Researcher: The target is a HEAT repeat domain-containing protein from Pseudomonadota: EVRRAATGALGLASGAEVLPALRQALRDPAWQVREEAATTLGKVGHSDAGPALVEALSDDYWQVRLRATRSLGRLRFVPALDALVDTLGHRISNLRKEAALALGELNDRGAMAALQAAQDDGDPEVRKAVRIALSQLQ

The starting design is a 67-residue minibinder: SRTVREVIGDETIADLATKVREVAQGGPDPKPVPPSAEGIVRFFLSYVAYDDDDRARYARLFREARQ

The two are predicted to dock like this:
């Protein structure tokens, strides 16, 4: 709890000096701290956060994966394209939805085929997110 | 008094149940899927909702149903 609050407070600082502390928070044993770190890395806005966020896409907790997905889209971290395409196939619909939105934010046409295939997703919120992402790439 | 299903609606409860099942049966801490509409909404609010708008919407409707 204290560690989670401290992790979020680092987002108020600007500059790259907070990145090491946030990377360490991504390895915290408490998933709530890892979730907050993933969110905060996106808010800080340095592309140097991208590789750590891609690694967080493999977290055991879908909530951490979800925050990493959003942050990669917010950073427009194009090297994450393949990892976000993999997330677009995840069994949890919340993750598929956020992956589609993040792929749209990347605005890289390399995601076009995967997003087109996802138009038939069984979840209506995922289908809506895919349509939004496709409109951004057009 | 009105039931949770009556206030929130059958179609919405079915949609929430699908999302609850995804979370309850996946991940490192599996949980049983609740059998009732009330249980589905409680589980959704506790473990599935990640968006403040969704949390507020369903929390308000859930409180309304219980009055």

Where does it sit?

Modeller: Across target helices bearing Trp62, Leu66, Asn94 and Glu98, and loops bearing Tyr61, Arg91 and Asp123. Every structure and binding outcome here is computed, and none is measured.

Researcher: The first trial is S1R+Y50D. Binder Ser1 has no steady contact, while Tyr50 lies against target Trp62, Leu66, Arg70, Asn94 and Glu98, hydrogen-bonding to Glu98 and, through backbone, to Arg67. Is an improvement predicted?

Modeller: No, a large step backward, with no reliable placement on the target. Losing the tyrosine is the likelier cause, though the swaps are not separated.

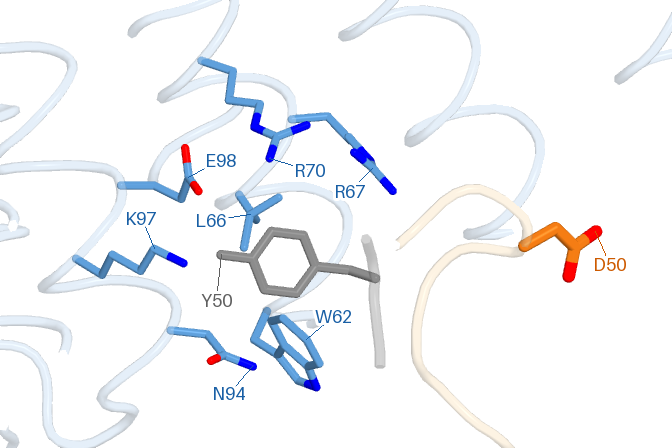
Y50D laid onto the earlier pose, with the old side chain gray, the new one orange, and target residues including Leu66 and Glu98 blue. Here and below, any dashes link polar atoms that lie close in one sampled model; the text goes by what most predictions agree on, which may be fewer bonds.

Researcher: Binder Val23 rests on target Trp62. Could V23L give a tighter hold?

Modeller: No, the predicted hold is far looser, and the pose is uncertain. Leucine is also hydrophobic, so valine's compact shape may be what fits.

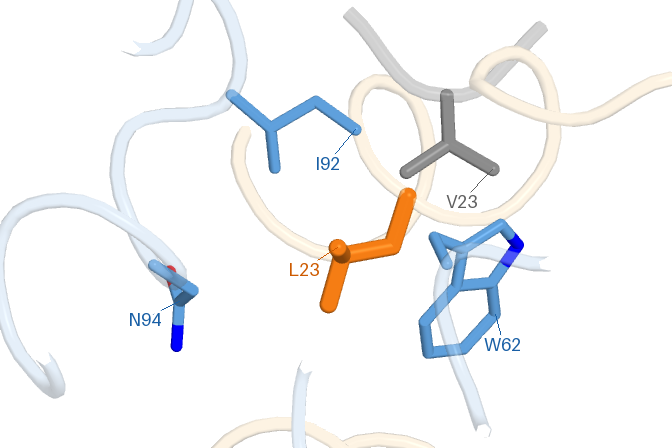
V23L beside target Trp62, Ile92 and Asn94.

Researcher: Binder Glu22 touches target Ile92 and hydrogen-bonds to Ser93 and, through backbone, Arg91. Binder Pro28 leans on target Asp60 and Tyr61. Is E22D+P28Q expected to enhance or reduce affinity?

Modeller: It is expected to reduce it greatly, and no dependable pose emerges. The shorter acid or the loss of proline's rigid ring could be responsible.

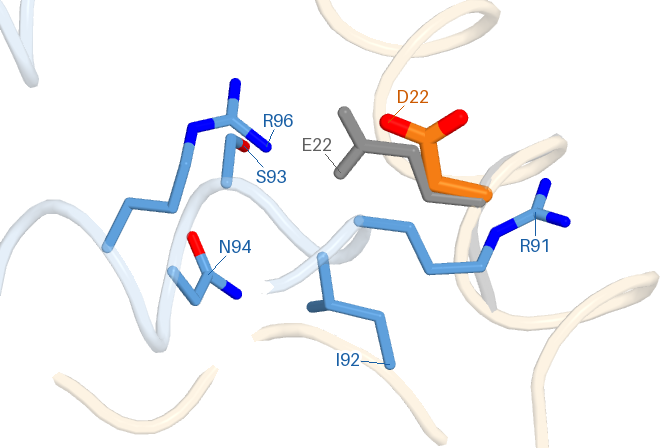
E22D near target Arg91, Ile92 and Ser93.

Researcher: What happens to affinity with V23W, again replacing the valine against target Trp62?

Modeller: Predicted affinity falls sharply, without a convincing pose. Both larger side chains fare badly, suggesting little spare room.

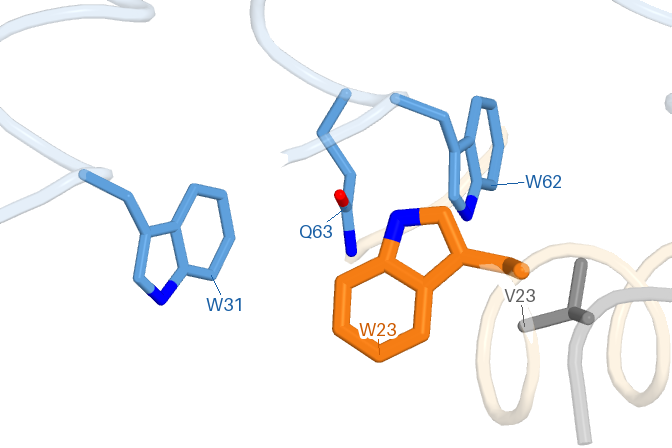
V23W with target Trp31, Trp62 and Gln63.

Researcher: Asp54, in the binder's fourth helix, has no steady target contact. Is D54Q predicted to improve on the start?

Modeller: Yes, and it becomes the incumbent, the design that further swaps build on. Gln54 makes no steady contact either, so contacts don't explain the gain.

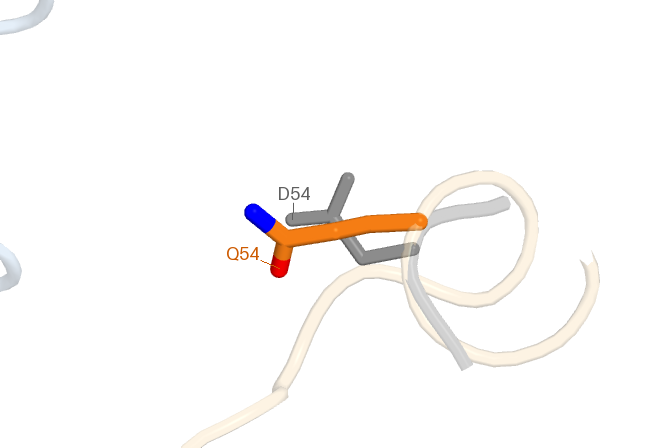
D54Q, with no target residue close enough to draw.

Researcher: E22Y+D29P replaces the binder glutamate at target Arg91, Ile92 and Ser93, and a loop aspartate that hydrogen-bonds to target Tyr61. Could it tighten the hold?

Modeller: No, the modelled hold is much looser, and the binder finds no clear placement. Tyrosine may crowd the site, or proline may distort the loop while removing its hydrogen bond.

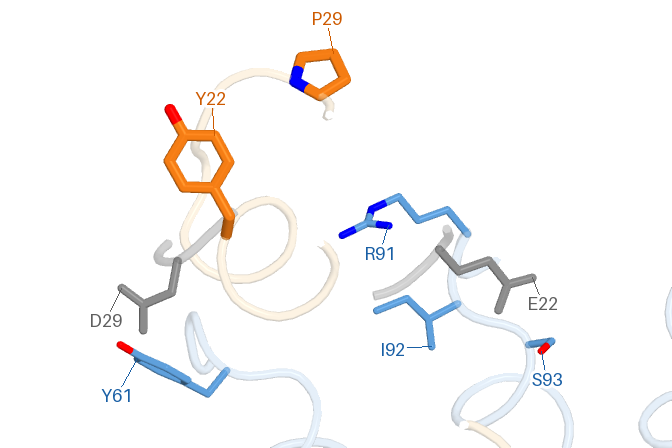
E22Y+D29P laid onto the earlier pose, with target Tyr61, Arg91, Ile92 and Ser93.

Researcher: In the incumbent, Tyr50 touches target Leu66, Asn94 and Glu98, hydrogen-bonding to the last. Is Y50T expected to enhance or reduce affinity?

Modeller: A large reduction is expected. Thr50 touches target Trp62 and Leu66 and makes a backbone hydrogen bond to Arg70, but seems too short to reach Asn94 and Glu98.

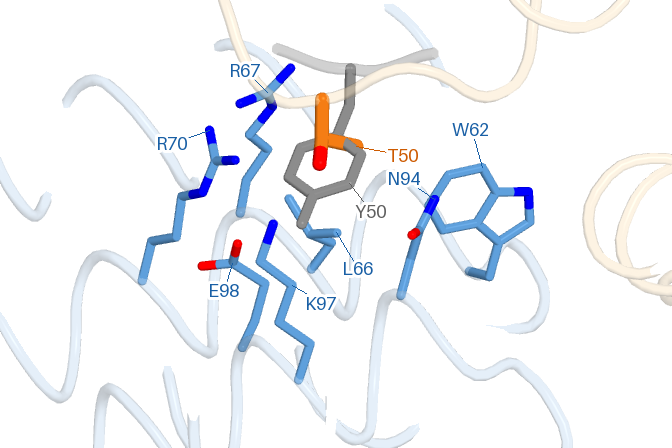
Y50T among target Trp62, Leu66, Arg70 and Glu98.

Researcher: Gly26, in a binder loop, only grazes target Arg91. What does G26D do to affinity?

Modeller: Predicted affinity rises, and the swap is kept. Asp26 forms salt bridges with target Arg65 and Arg91 and rests against Ile92. A polar side chain probably helps by reaching a patch that glycine leaves unused.

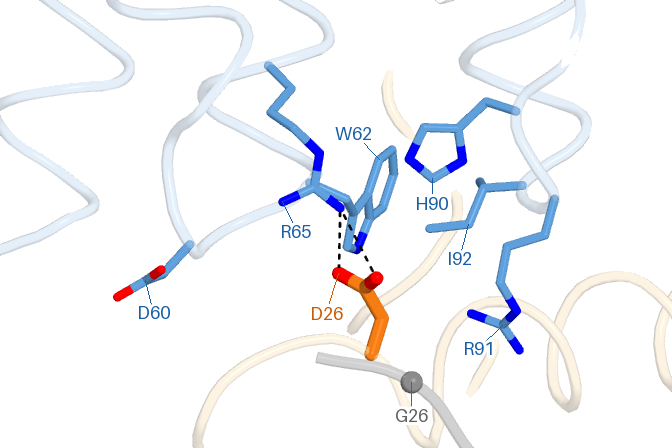
G26D with target Arg65, Arg91 and Ile92.

Researcher: Asp15, in the binder's second helix, lacks any lasting target contact. Is D15Y predicted to beat the incumbent?

Modeller: Yes, an improvement, and it carries forward. Tyr15 lies against target Asp123 and Pro124 and hydrogen-bonds to Asp123, while binder Lys19 gains a hydrogen bond to target Asn94. A ring with a hydroxyl plausibly suits this acidic edge better than another acid does.

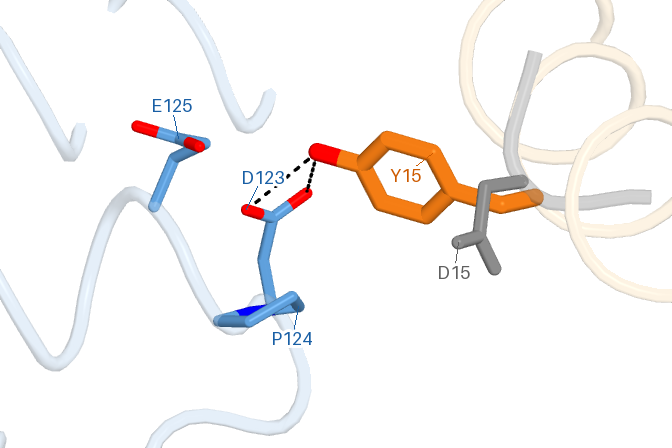
D15Y beside target Asp123, Pro124 and Glu125.

Researcher: Neighbouring binder Ala14 has no steady contact. Could A14E tighten the hold?

Modeller: No, the predicted hold stays similar, and the incumbent stands. Glu14 doesn't engage the target either.

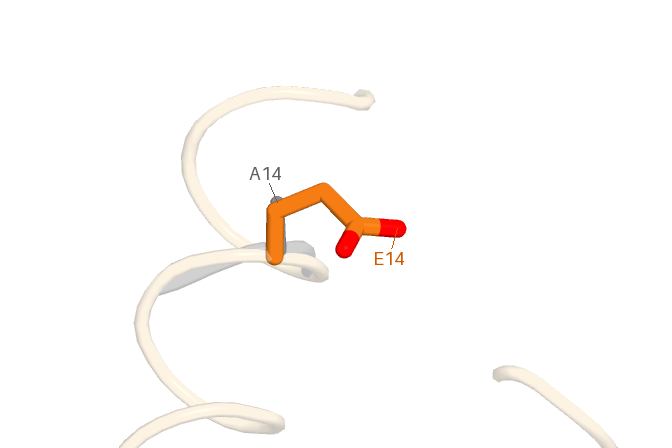
A14E, with no target residue in drawing range.

Researcher: D26H+Y50D replaces the binder aspartate bridging target Arg65 and Arg91, and the tyrosine on target Leu66, Asn94 and Glu98. Should we expect enhanced or reduced affinity?

Modeller: Reduced, by prediction. His26 touches target Arg91 and Ile92 without the salt bridges. Asp50 hydrogen-bonds to target Asn94 and pairs with Lys97, but sits near the like charge of Glu98. Binder Glu22 also comes near target Asp123. Repulsion and lost packing may contribute, though neither swap can be singled out.

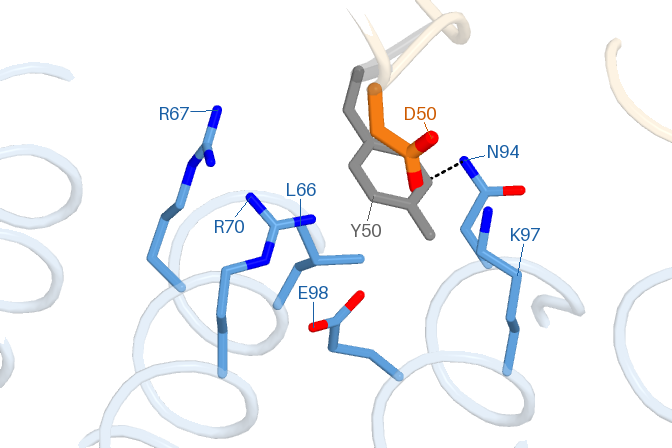
Y50D near target Asn94, Lys97 and Glu98.

Researcher: What happens to affinity when Y50G removes that same tyrosine side chain from target Leu66, Asn94 and Glu98?

Modeller: Computed affinity falls. Gly50 keeps no steady contact, suggesting that losing the tyrosine is costly even without adding a charge.

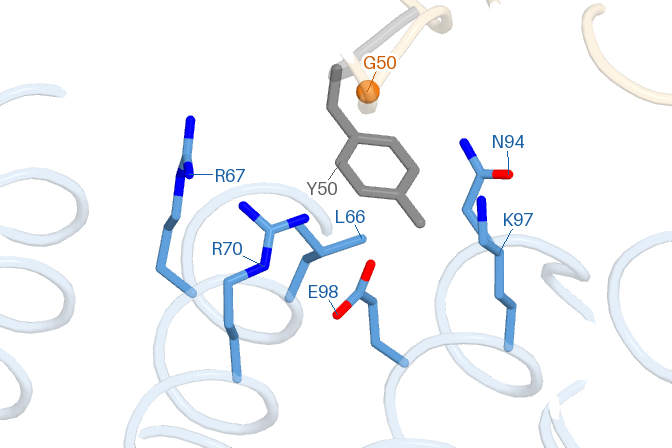
Y50G with target Leu66, Asn94 and Glu98.

Researcher: Next along the binder loop, Asp51 just brushes target Lys97. Is D51W predicted to be an improvement?

Modeller: No, a step backward. Trp51 reaches target Glu35, Trp62, Gln63, Leu66 and Arg67, but binder Tyr50 loses its packing against Leu66 and Asn94, and binder Val48 loses its backbone hydrogen bond to Asn94. The new ring appears to displace more useful contacts.

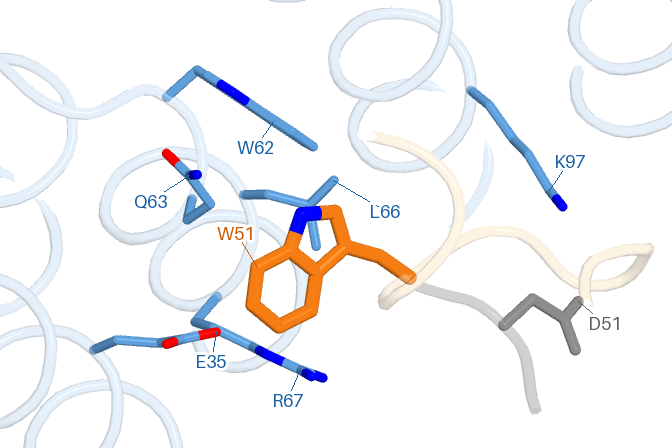
D51W among target Glu35, Trp62, Gln63, Leu66 and Arg67.

Researcher: In the binder's third helix, Phe44 has no steady contact and Tyr47 skims target Trp62 and Gln63. Could F44Y+Y47S give a tighter hold?

Modeller: Yes, a tighter hold is predicted, and both swaps join the incumbent. Tyr44 stays off the target, Ser47 only grazes Trp62, and binder Gln54 gains a hydrogen bond to target Asn94. The benefit may be indirect, and neither swap can take sole credit.

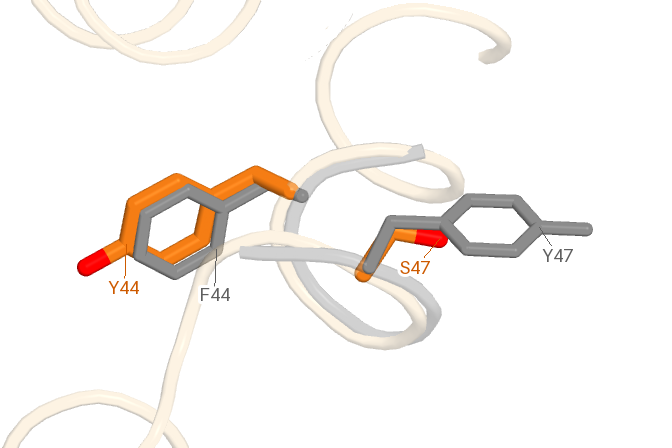
F44Y+Y47S, with no target residue near enough to show.

Researcher: Binder Gly27 lightly touches target Asp60. Is G27L expected to enhance or reduce affinity?

Modeller: It is expected to do neither, so glycine stays. Leu27 only brushes target Tyr61 and Trp62, probably burying little surface. Binder Glu22 trades its backbone hydrogen bond to target Arg91 for packing.

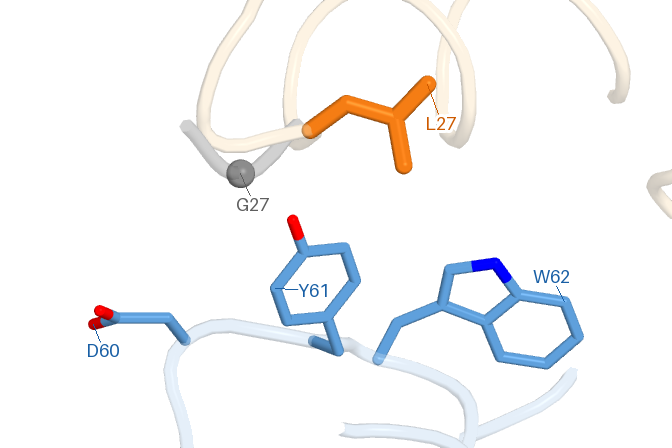
G27L beside target Asp60, Tyr61 and Trp62.

Researcher: Gly39, in the binder's third helix, has no stable target contact. What does G39A do to affinity?

Modeller: Predicted affinity holds steady, and the swap is not kept. Alanine generally suits helices, but adds no contact here.

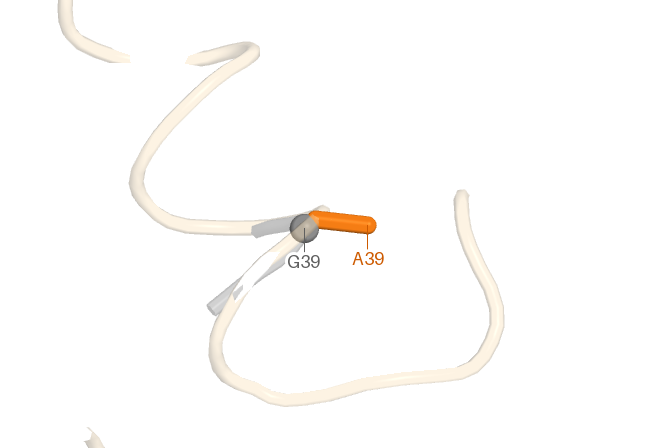
G39A, with no target residue close enough to draw.

Researcher: Binder Asp26 pairs with target Arg65 and Arg91 and touches Ile92. Is D26Q predicted to improve on the incumbent?

Modeller: No, it is roughly equal, and Asp26 remains. Gln26 rests on target Arg91, while binder Val23 picks up target Ile92. The salt bridges therefore seem replaceable by packing.

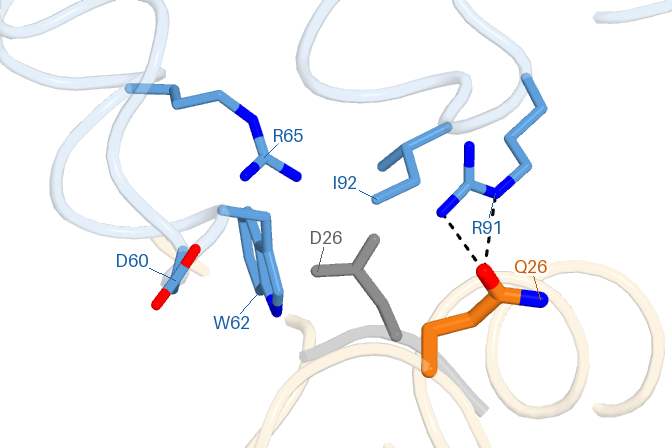
D26Q with target Arg65, Arg91 and Ile92.

Researcher: Could E22D alone tighten the hold? Binder Glu22 still touches target Ile92 and hydrogen-bonds to Arg91 and Ser93.

Modeller: No, the modelled hold stays similar, and Glu22 is retained. Asp22 touches target Arg91 and Ile92 and forms a salt bridge with Arg91, and binder Val23 gains Ile92. That may offset the lost hydrogen bonds, including binder Lys19's to target Asn94. It casts suspicion on P28Q in the earlier pair, although the surrounding design has changed.

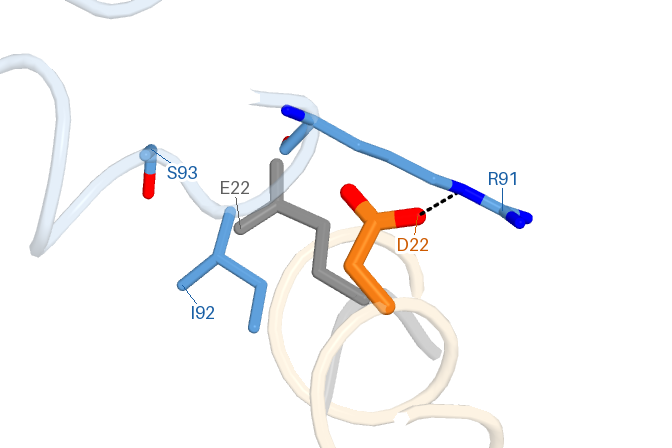
E22D beside target Arg91, Ile92 and Ser93.

Researcher: Binder Ser1 has no steady contact, and Tyr50 meets target Leu66, Arg67, Asn94 and Glu98. What happens to affinity with S1Q+Y50D?

Modeller: Predicted affinity falls. Gln1 stays off the target, while Asp50 pairs with target Lys97 but lies near Glu98. Binder Val23 gains target Ile92, and binder Gln54 loses its hydrogen bond to target Asn94. The likeliest reading is that a salt bridge cannot make up for the tyrosine.

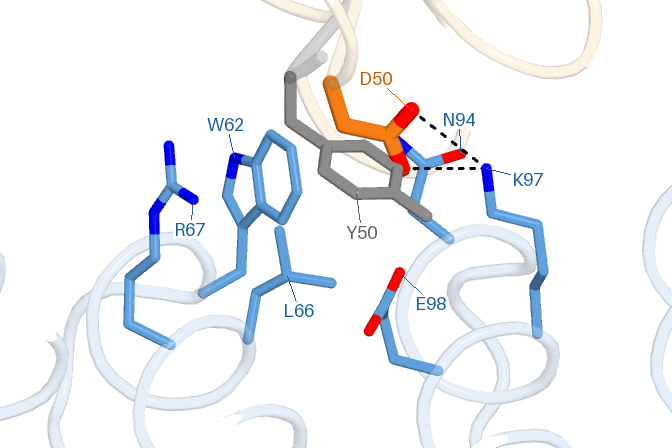
Y50D among target Leu66, Asn94, Lys97 and Glu98.

Researcher: Which design ranks best overall?

Modeller: The one carrying D15Y+G26D+F44Y+Y47S+D54Q. It is predicted to be far better than the start, with a confidently modelled interface: SRTVREVIGDETIAYLATKVREVAQDGPDPKPVPPSAEGIVRFYLSSVAYDDDQRARYARLFREARQ

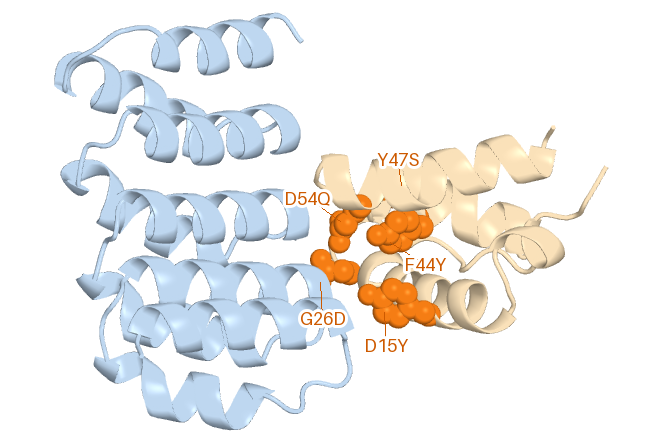
The whole final complex, with the target pale blue, the binder pale orange and side chains that differ from the start as orange spheres.

Researcher: What does this target want from a binder?

Modeller: The predictions favor tyrosine at binder position 50, spanning target Leu66, Asn94 and Glu98, and a compact valine at 23 against target Trp62. They also favor tyrosine at 15 by target Asp123 and Pro124, and a polar side chain at 26 reaching target Arg91, with aspartate and glutamine about equal. Either acid serves at 22. Binder Lys19 pairs with target Asp123, and binder Pro28 rests on target Asp60 and Tyr61, though neither is tested alone. Glutamine at 54 and the Tyr44 and Ser47 pair are favored for less clear reasons.

The predictions argue against enlarging position 23, putting small or acidic residues at 50, or adding a bulky ring at 51 that gains contacts at Tyr50's expense.